# Designing a nanobody against an MD-2-related fly protein

The surface this binder covers takes in a strand, an adjoining helix and several loops, with charged side chains scattered among hydrophobic ones. It belongs to an MD-2-related lipid-recognition domain-containing protein from Muscinae flies, and the sequence shown may be just one domain of it. Every structure and binding effect described here is computed rather than measured.

Target sequence: MFVNASWTDNRPDFIVNMTFSDQGSIYSETTVVREIAFPIAKFLITQKELGAKPLTLYNISARLCDISAVFNKVPLIKQAYLAATKQSNLSFDCPLKPGFYTMRNLKISSRNPVWGIMNRPKVSYTIMGGMYEEVIGKSNITLTTYAFTMKVIKKTCRD

The binder is a 122-residue nanobody (VHH), which starts as: QVQLVETGGGLVQAGGSLRLSCAASGNIASFNRFGWYRQAPGKQRELVAAINSGGSTKYADSVQGRFTISRDNAKNAVYLQMNSLTPEDTAVYFCNAERLNYGSIGTYDQYWGQGTQVTVSS

Structure prediction before any mutation:
């Protein structure tokens, strides 16, 4: 189950629409209007167990063209990354060229073999991230951000 | 053990040109990004040009159209062609390289040369 799902974009240059289904699937559409020479991807995963402090599992910041090498070394994300590229026309390039990019039917649920092993009752995971454009001599431009929390729904039905 | 060495600096009159070279001790194809930075006396170091492994480039506004960054894998070197120089381009120029860190997922190791002086007389 997804809770507190939100995202932003940077219109008119970078347009994002996302859908978080009740079945644990993510769908997104991204319209890139202009070339982004040095896109930076950021990705933060925290784990929260009831009554404990949040634990940072991953805090990743890399250019988009390097992100596939990073994701291959992160077991929690590798399955989702492989699934996302299989049914999608995503681009992991520098520069990021203008175009329409989709991510279809990405499943981040207890049915994912890696995620299902790590997903326990009373534990939730918050995923936060975004994409940014490096601008020489200036602050980075935010292109998109996203945030959502994943919770076990049916297997934690107890007293 | 990565070493970067800049050459090609010197004194030039305004309107002139210089070509800086950056030689690397390792294979430049292993790096994710190269950059040229400059630092004038009393000022902070600033990025002036960058090139990624795919060949895409980006320039500071102050040098756009006058400076060109390039790389040559066969010569294992990165270059900065500087045309139409002005006294405001006077600075120490540094070569920078970045490579993904094997031990810190999603971070980059930074490598710097010693710098080469460029002086543009009016």
């Amino acid at each position: 189950m997804f809770v507190n799902a939100s995202w932003t974009d940077n219109r008119p240059d970078f347009i994002v629409n996302m859908t978080f289904s009740d079945q644990g699937s993510i769908y997104s559409e991204t319209t890139v209007v202009r070339e982004i020479a040095f896109p930076i991807a950021k990705f933060l995963i925290t784990q929260k167990e009831l009554g404990a402090k949040p634990l940072t599992l991953y805090n990743i910041s890399a250019r988009l063209c390097d992100i596939s090498a990073v994701f291959n070394k992160v077991p929690l994300i590798k399955q989702a990354y492989l699934a996302a590229t299989k049914q999608s026309n995503l681009s992991f390039d520098c520069p990021l060229k203008p175009g329409f990019y989709t991510m279809r039917n990405l499943k981040i649920s207890s049915r994912n073999p890696v995620w299902g092993i790590m997903n326990r009752p009373k534990v939730s995971y918050t995923i936060m991230g975004g994409m940014y454009e490096e601008v020489i001599g200036k602050s980075n431009i935010t292109l998109t951000t996203y945030a959502f929390t994943m919770k076990v729904i049916k297997k934690t039905c107890r007293d | 053990q990565v070493q970067l060495v800049e050459t090609g600096g010197g004194l030039v009159q305004a309107g002139g040109s210089l070509r800086l070279s950056c030689a690397a001790s390792g294979n430049i194809a292993s790096f994710n990004r190269f950059g040229w930075y400059r630092q004038a006396p009393g000022k902070q170091r600033e990025l002036v040009a960058a090139i990624n492994s795919g060949g895409s480039t980006k320039y500071a506004d102050s040098v756009q159209g006058r400076f060109t960054i390039s790389r040559d894998n066969a010569k294992n070197a990165v270059y900065l062609q500087m045309n139409s120089l002005t006294p405001e381009d006077t600075a120490v120029y540094f070569c920078n390289a970045e490579r993904l860190n094997y031990g810190s997922i999603g971070t980059y190791d930074q490598y710097w040369g010693q710098g080469t002086q460029v002086t543009v007389s009016s």

Each round makes a substitution in the baseline, the best design so far. Substituted residues always belong to the binder, whose binding loops are CDR1, CDR2 and CDR3.

## Round 1: R33Y

Does the nanobody bind the target better with R33Y?

Prediction: No, worse. In CDR1, R33 forms a salt bridge with target E134 but also lies against target R63, another positive charge. Tyrosine removes both the attraction and the repulsion, and the variant cannot be placed reliably on the target. Its rigid ring may fit poorly here.

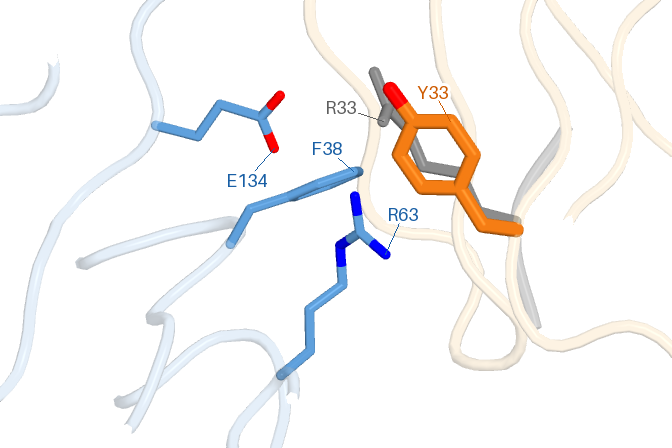
R33Y beside target F38, R63 and E134, with the old side chain gray, the new one orange and target residues blue. Each close-up shows one of several predicted models, with close polar atoms joined by dashes; the discussion ignores those that don't recur across predictions.

## Round 2: Y108E

Does Y108E leave the target bound more firmly than the baseline does?

Prediction: No, far less firmly. Y108 in CDR3 rests against target A62 and D66, hydrogen bonding to D66 and the backbone of R63. With glutamate, no dependable binding arrangement emerges. Losing the ring and its hydroxyl probably hurts, and a negative charge near target D66 may add repulsion.

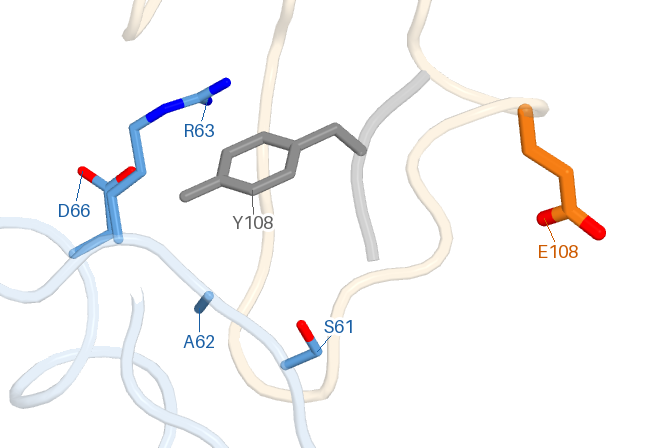
Y108E overlaid on the baseline pose, with target S61, A62, R63 and D66.

## Round 3: L100I

Does the L100I variant bind the target less well than the baseline?

Prediction: Yes, less well. L100 in CDR3 meets D66 and V70 on the target helix. Isoleucine keeps the D66 contact but loses V70, although binder K58 gains contact with target A37. Branching closer to the backbone seems to leave isoleucine the wrong shape to reach the valine.

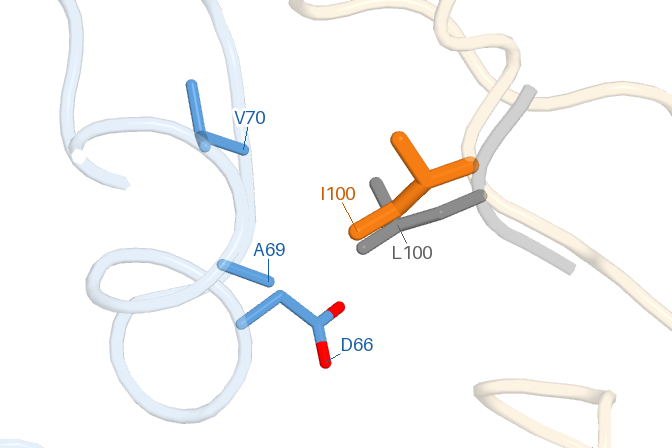
L100I beside target D66, A69 and V70.

## Round 4: E98A

How should the E98A variant be ranked against the baseline in binding the target?

Prediction: Far below it. E98 in CDR3 forms a salt bridge with target R63. Alanine has neither the charge nor the reach to do so, and the binder's placement becomes uncertain. This suggests that the charge pair anchors the interface.

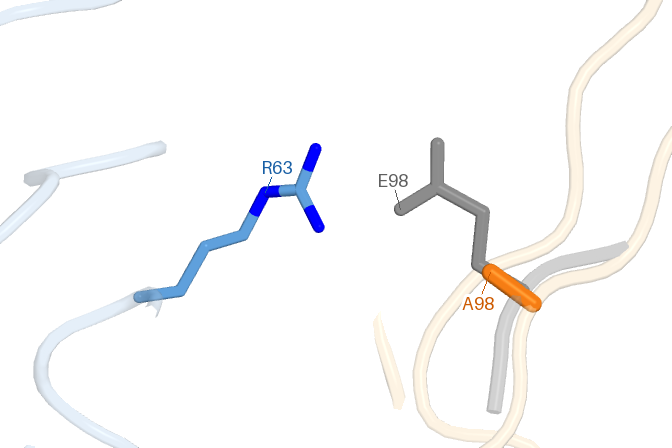
E98A overlaid on the baseline pose, with target R63.

## Round 5: R33Q

Does R33Q make this nanobody a weaker binder of the target?

Prediction: No, a stronger one. Glutamine gives up arginine's salt bridge with target E134, but touches target F38 and replaces the like-charge encounter with target R63 by a hydrogen bond. Binder K58 now pairs with E134, while binder N52 bonds to the backbone of target A37 and binder S56 settles against that residue.

Tyrosine also removes the charge, so the benefit probably depends on being slim and polar as well as neutral. R33Q joins the baseline.

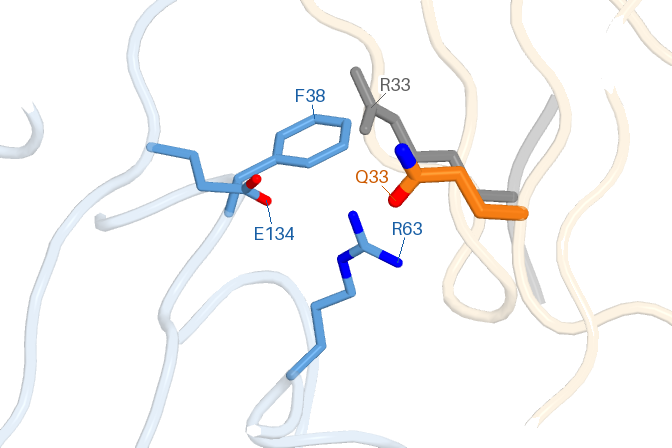
R33Q beside target F38, R63 and E134.

## Round 6: K58H

Is the nanobody a worse binder after K58H than the baseline is?

Prediction: Yes, it binds far worse. K58 in CDR2 lies along target F38 and I136 and forms a salt bridge with target E134. The histidine variant yields no trustworthy model of the complex. A short, stiff ring may be unable to follow the surface that lysine's long chain covers.

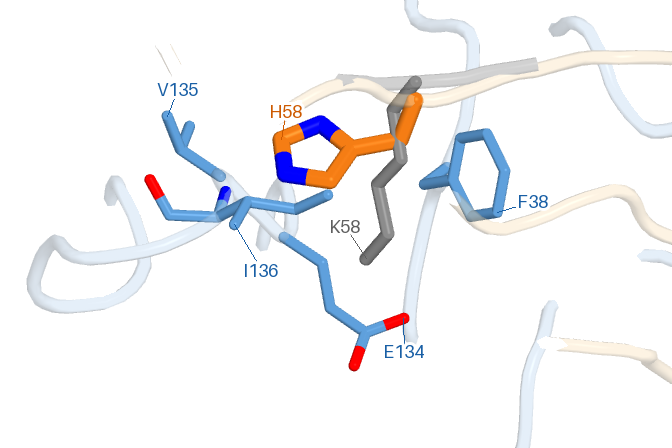
K58H overlaid on the baseline pose, with target F38, E134, V135 and I136.

## Round 7: K58M

Does the nanobody bind the target better with K58M?

Prediction: Yes, better. Methionine loses the salt bridge but keeps the contacts with target F38 and I136, and also fits against target E134 and V135. Binder Q33 gains packing against target R63. Taken with histidine, this suggests that a long, flexible, hydrophobic chain matters more here than charge. K58M joins R33Q in the baseline.

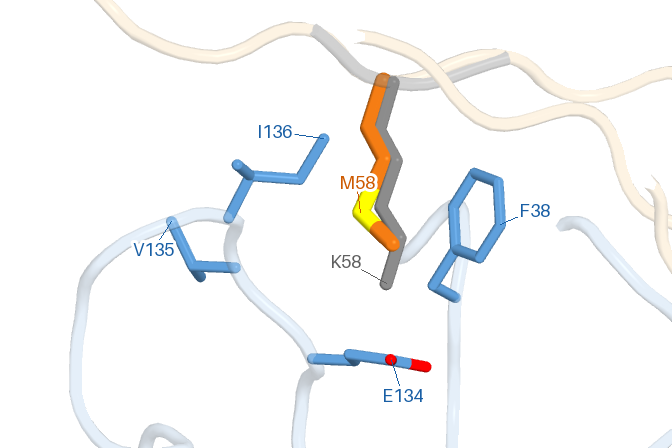
K58M beside target F38, E134, V135 and I136.

## Round 8: S56L

Is the target held more firmly with S56L than it is by the baseline?

Prediction: No, far less firmly. S56 in CDR2 sits against target A37 and F38. Leucine instead meets target F38, C94 and P95, and the binder shifts. CDR3 gains hydrogen bonds to the target backbone at N59 and S61, but binder Q33 and A50 both lose target F38, and Q33 loses its packing against target R63. The larger side chain appears to lever the binder out of a better fit.

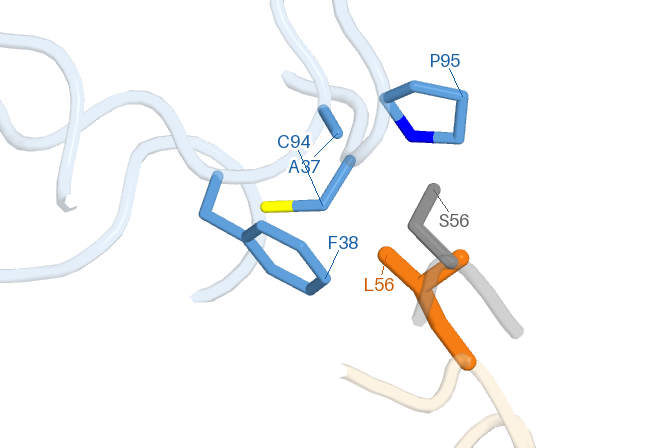
S56L beside target A37, F38, C94 and P95.

## Round 9: G54N

Does the G54N variant bind the target less well than the baseline?

Prediction: Yes, less well. G54 in CDR2 only grazes target C94. Asparagine hydrogen bonds to that residue's backbone, as binder S56 now does, and binder S104 engages target Y58 and N59. However, binder Q33 and A50 lose target F38, and binder N52 loses its bond to target A37. A side chain here may disturb contacts worth more than those it adds.

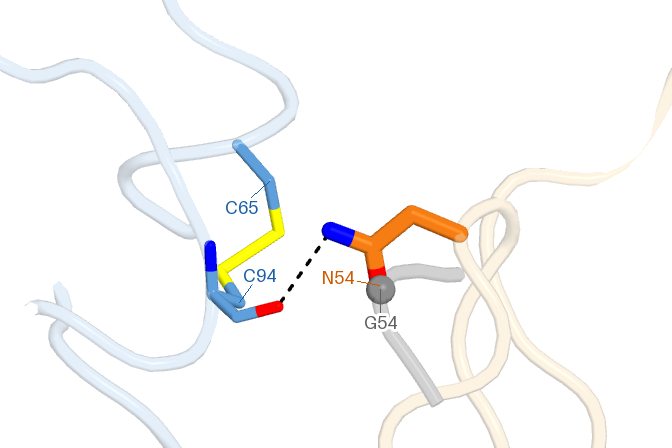
G54N beside target C65 and C94.

## Round 10: Y108I

Where should the Y108I variant rank against the baseline in binding the target?

Prediction: Far below it. Isoleucine cannot make tyrosine's hydrogen bonds to target D66 and the R63 backbone, and no reliable pose is found. Since an uncharged replacement fails as glutamate does, the likely requirement is tyrosine's combination of a flat ring and a hydroxyl tip.

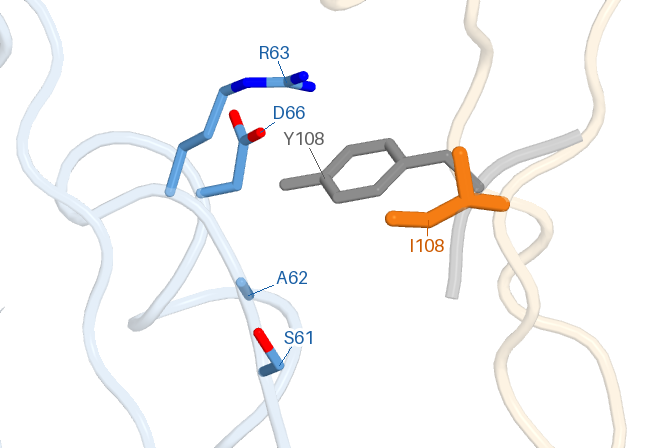
Y108I overlaid on the baseline pose, with target S61, A62, R63 and D66.

## Round 11: Y59R

Does Y59R make this nanobody a weaker binder of the target?

Prediction: No, binding is essentially unchanged. Tyrosine and arginine alike merely brush target I136 from this CDR2 position, which probably explains the tolerance. Binder S53 gains a hydrogen bond to target D66 without evident benefit. The baseline keeps Y59.

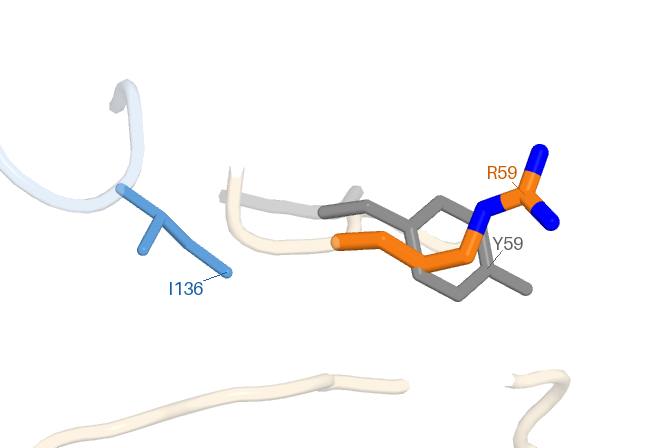
Y59R beside target I136.

## Round 12: S53F

Is the nanobody a worse binder after S53F than the baseline is?

Prediction: Yes, it binds far worse. S53 in CDR2 lightly touches target C65 and D66. Phenylalanine finds no consistent partner, and binder S56 loses contact with target A37. These small changes do not explain so large a drop, though the bulky ring may distort the loop.

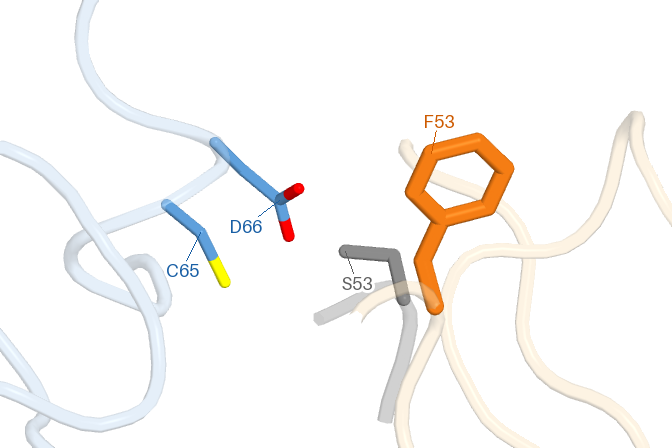
S53F beside target C65 and D66.

## Round 13: A50P

Does the nanobody bind the target better with A50P?

Prediction: Yes, better. At the start of CDR2, proline rests on target F38 as alanine does. Binder S53 gains a hydrogen bond to target D66, and binder S56 gains one to the backbone of target A37. Meanwhile, binder Q33 loses target F38, and binder D61 loses a salt bridge with target K138. Proline may hold the loop in a useful shape, though the contacts alone do not settle this. A50P joins R33Q+K58M in the baseline.

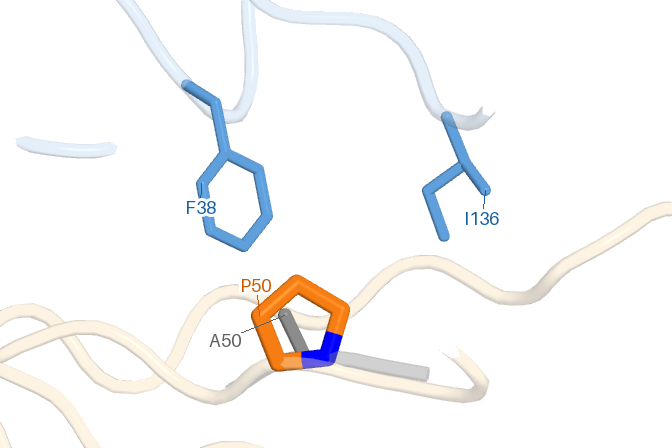
A50P beside target F38 and I136.

## Round 14: N52M

Would you expect N52M to leave the target bound more firmly than the baseline does?

Prediction: No, less firmly. N52 in CDR2 hydrogen bonds to the backbone of target A37 and contacts target F38 and C94. Methionine keeps that packing and reaches target R63, but forfeits the bond. Binder Q33 and S56 lose packing against target R63 and A37, respectively, and binder S53 loses its bond to target D66. The compact amide seems to support a network that extra hydrophobic surface cannot replace.

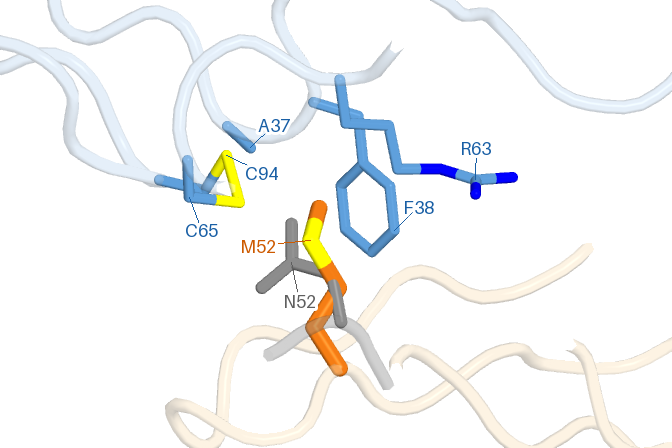
N52M beside target A37, F38, R63, C65 and C94.

## Round 15: G54Y

Does the G54Y variant bind the target less well than the baseline?

Prediction: Yes, less well. Where glycine skims target C65 and C94, tyrosine presses against C65, but binder N52 loses its hold on target A37, F38 and C94. Both replacements for G54 break the bond from N52 to A37, suggesting that the loop needs glycine's small size or backbone freedom.

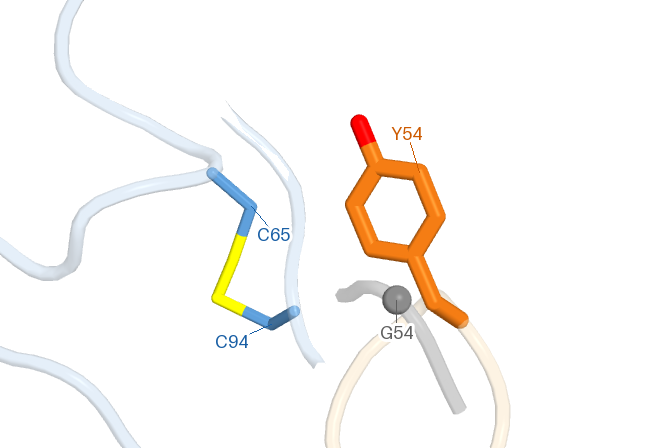
G54Y beside target C65 and C94.

## Round 16: G106N

How should the G106N variant be ranked against the baseline in binding the target?

Prediction: About level with it. In the baseline, G106 in CDR3 makes only glancing contact with target I60 and S61. Asparagine lies against I60 and hydrogen bonds to the S61 backbone. Binder Y102 gains target A69 and V70, and binder S104 gains target Y58, but binder I105 loses target I60 and V74. The gains and losses plausibly cancel, and G106 stays.

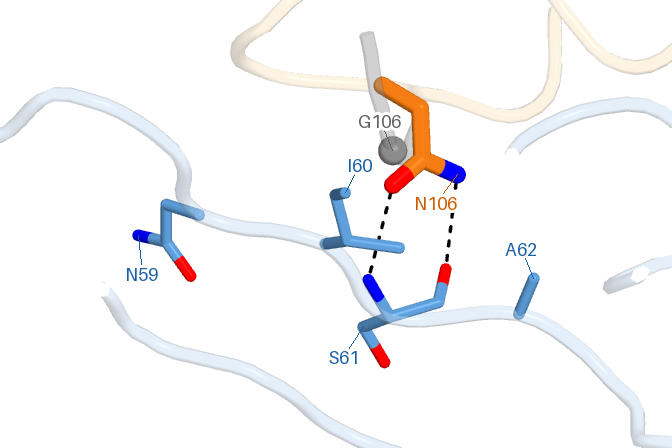
G106N beside target N59, I60, S61 and A62.

## Round 17: Y102P

Does Y102P make this nanobody a weaker binder of the target?

Prediction: No, binding is about the same. Y102 in CDR3 leans on K73 of the target helix, which proline scarcely reaches. That contact apparently contributes little. The baseline keeps Y102.

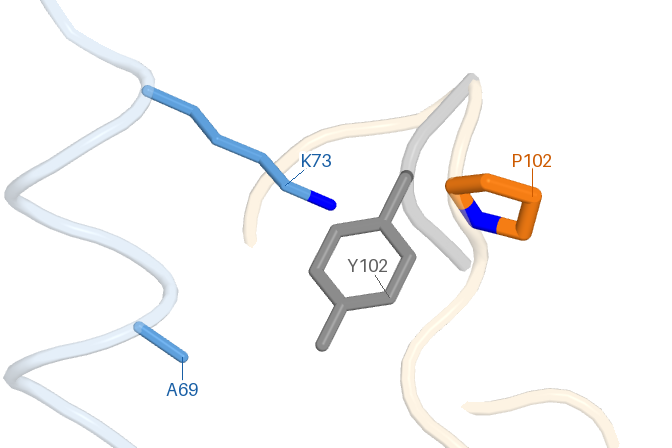
Y102P beside target A69 and K73.

## The final design: R33Q+A50P+K58M

The best design carries R33Q+A50P+K58M. Its interface is modelled with confidence, and it is predicted to bind far better than the starting nanobody.

Final sequence: QVQLVETGGGLVQAGGSLRLSCAASGNIASFNQFGWYRQAPGKQRELVAPINSGGSTMYADSVQGRFTISRDNAKNAVYLQMNSLTPEDTAVYFCNAERLNYGSIGTYDQYWGQGTQVTVSS

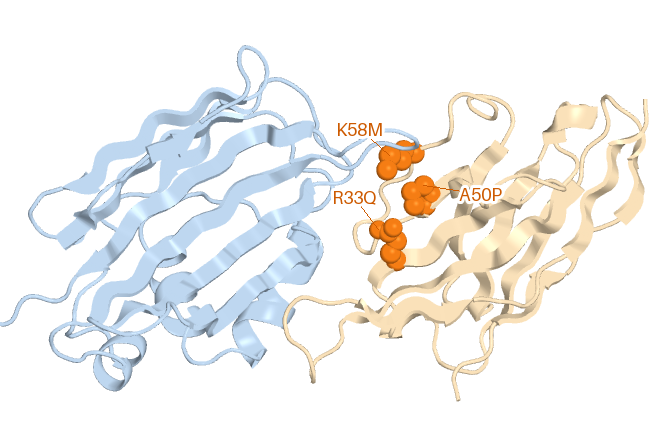
The whole final complex, with the target pale blue, the binder pale orange and the side chains of R33Q+A50P+K58M as orange spheres.

## What this target wants from a binder

Around target R63 and D66, the predictions favor well-matched polar partners: glutamate at binder position 98 for the salt bridge, tyrosine at 108 for packing and hydrogen bonds, and neutral glutamine at 33 rather than arginine or tyrosine. Nearby, leucine at binder position 100 suits target V70 better than isoleucine does.

Along the target loops bearing A37, F38 and E134 to I136, they favor a flexible hydrophobic chain, methionine, at binder position 58 and proline at 50. The CDR2 turn between them fares best with compact residues: N52, S53 and S56 to supply hydrogen bonds, and glycine at 54.

The predictions argue against adding bulk to that turn, placing histidine at binder position 58, or giving up binder E98 or Y108. Binder positions 59, 102 and 106 tolerate the substitutions tried, without gain. A new contact is best judged alongside whatever it displaces, since several variants add contacts yet are predicted to bind worse.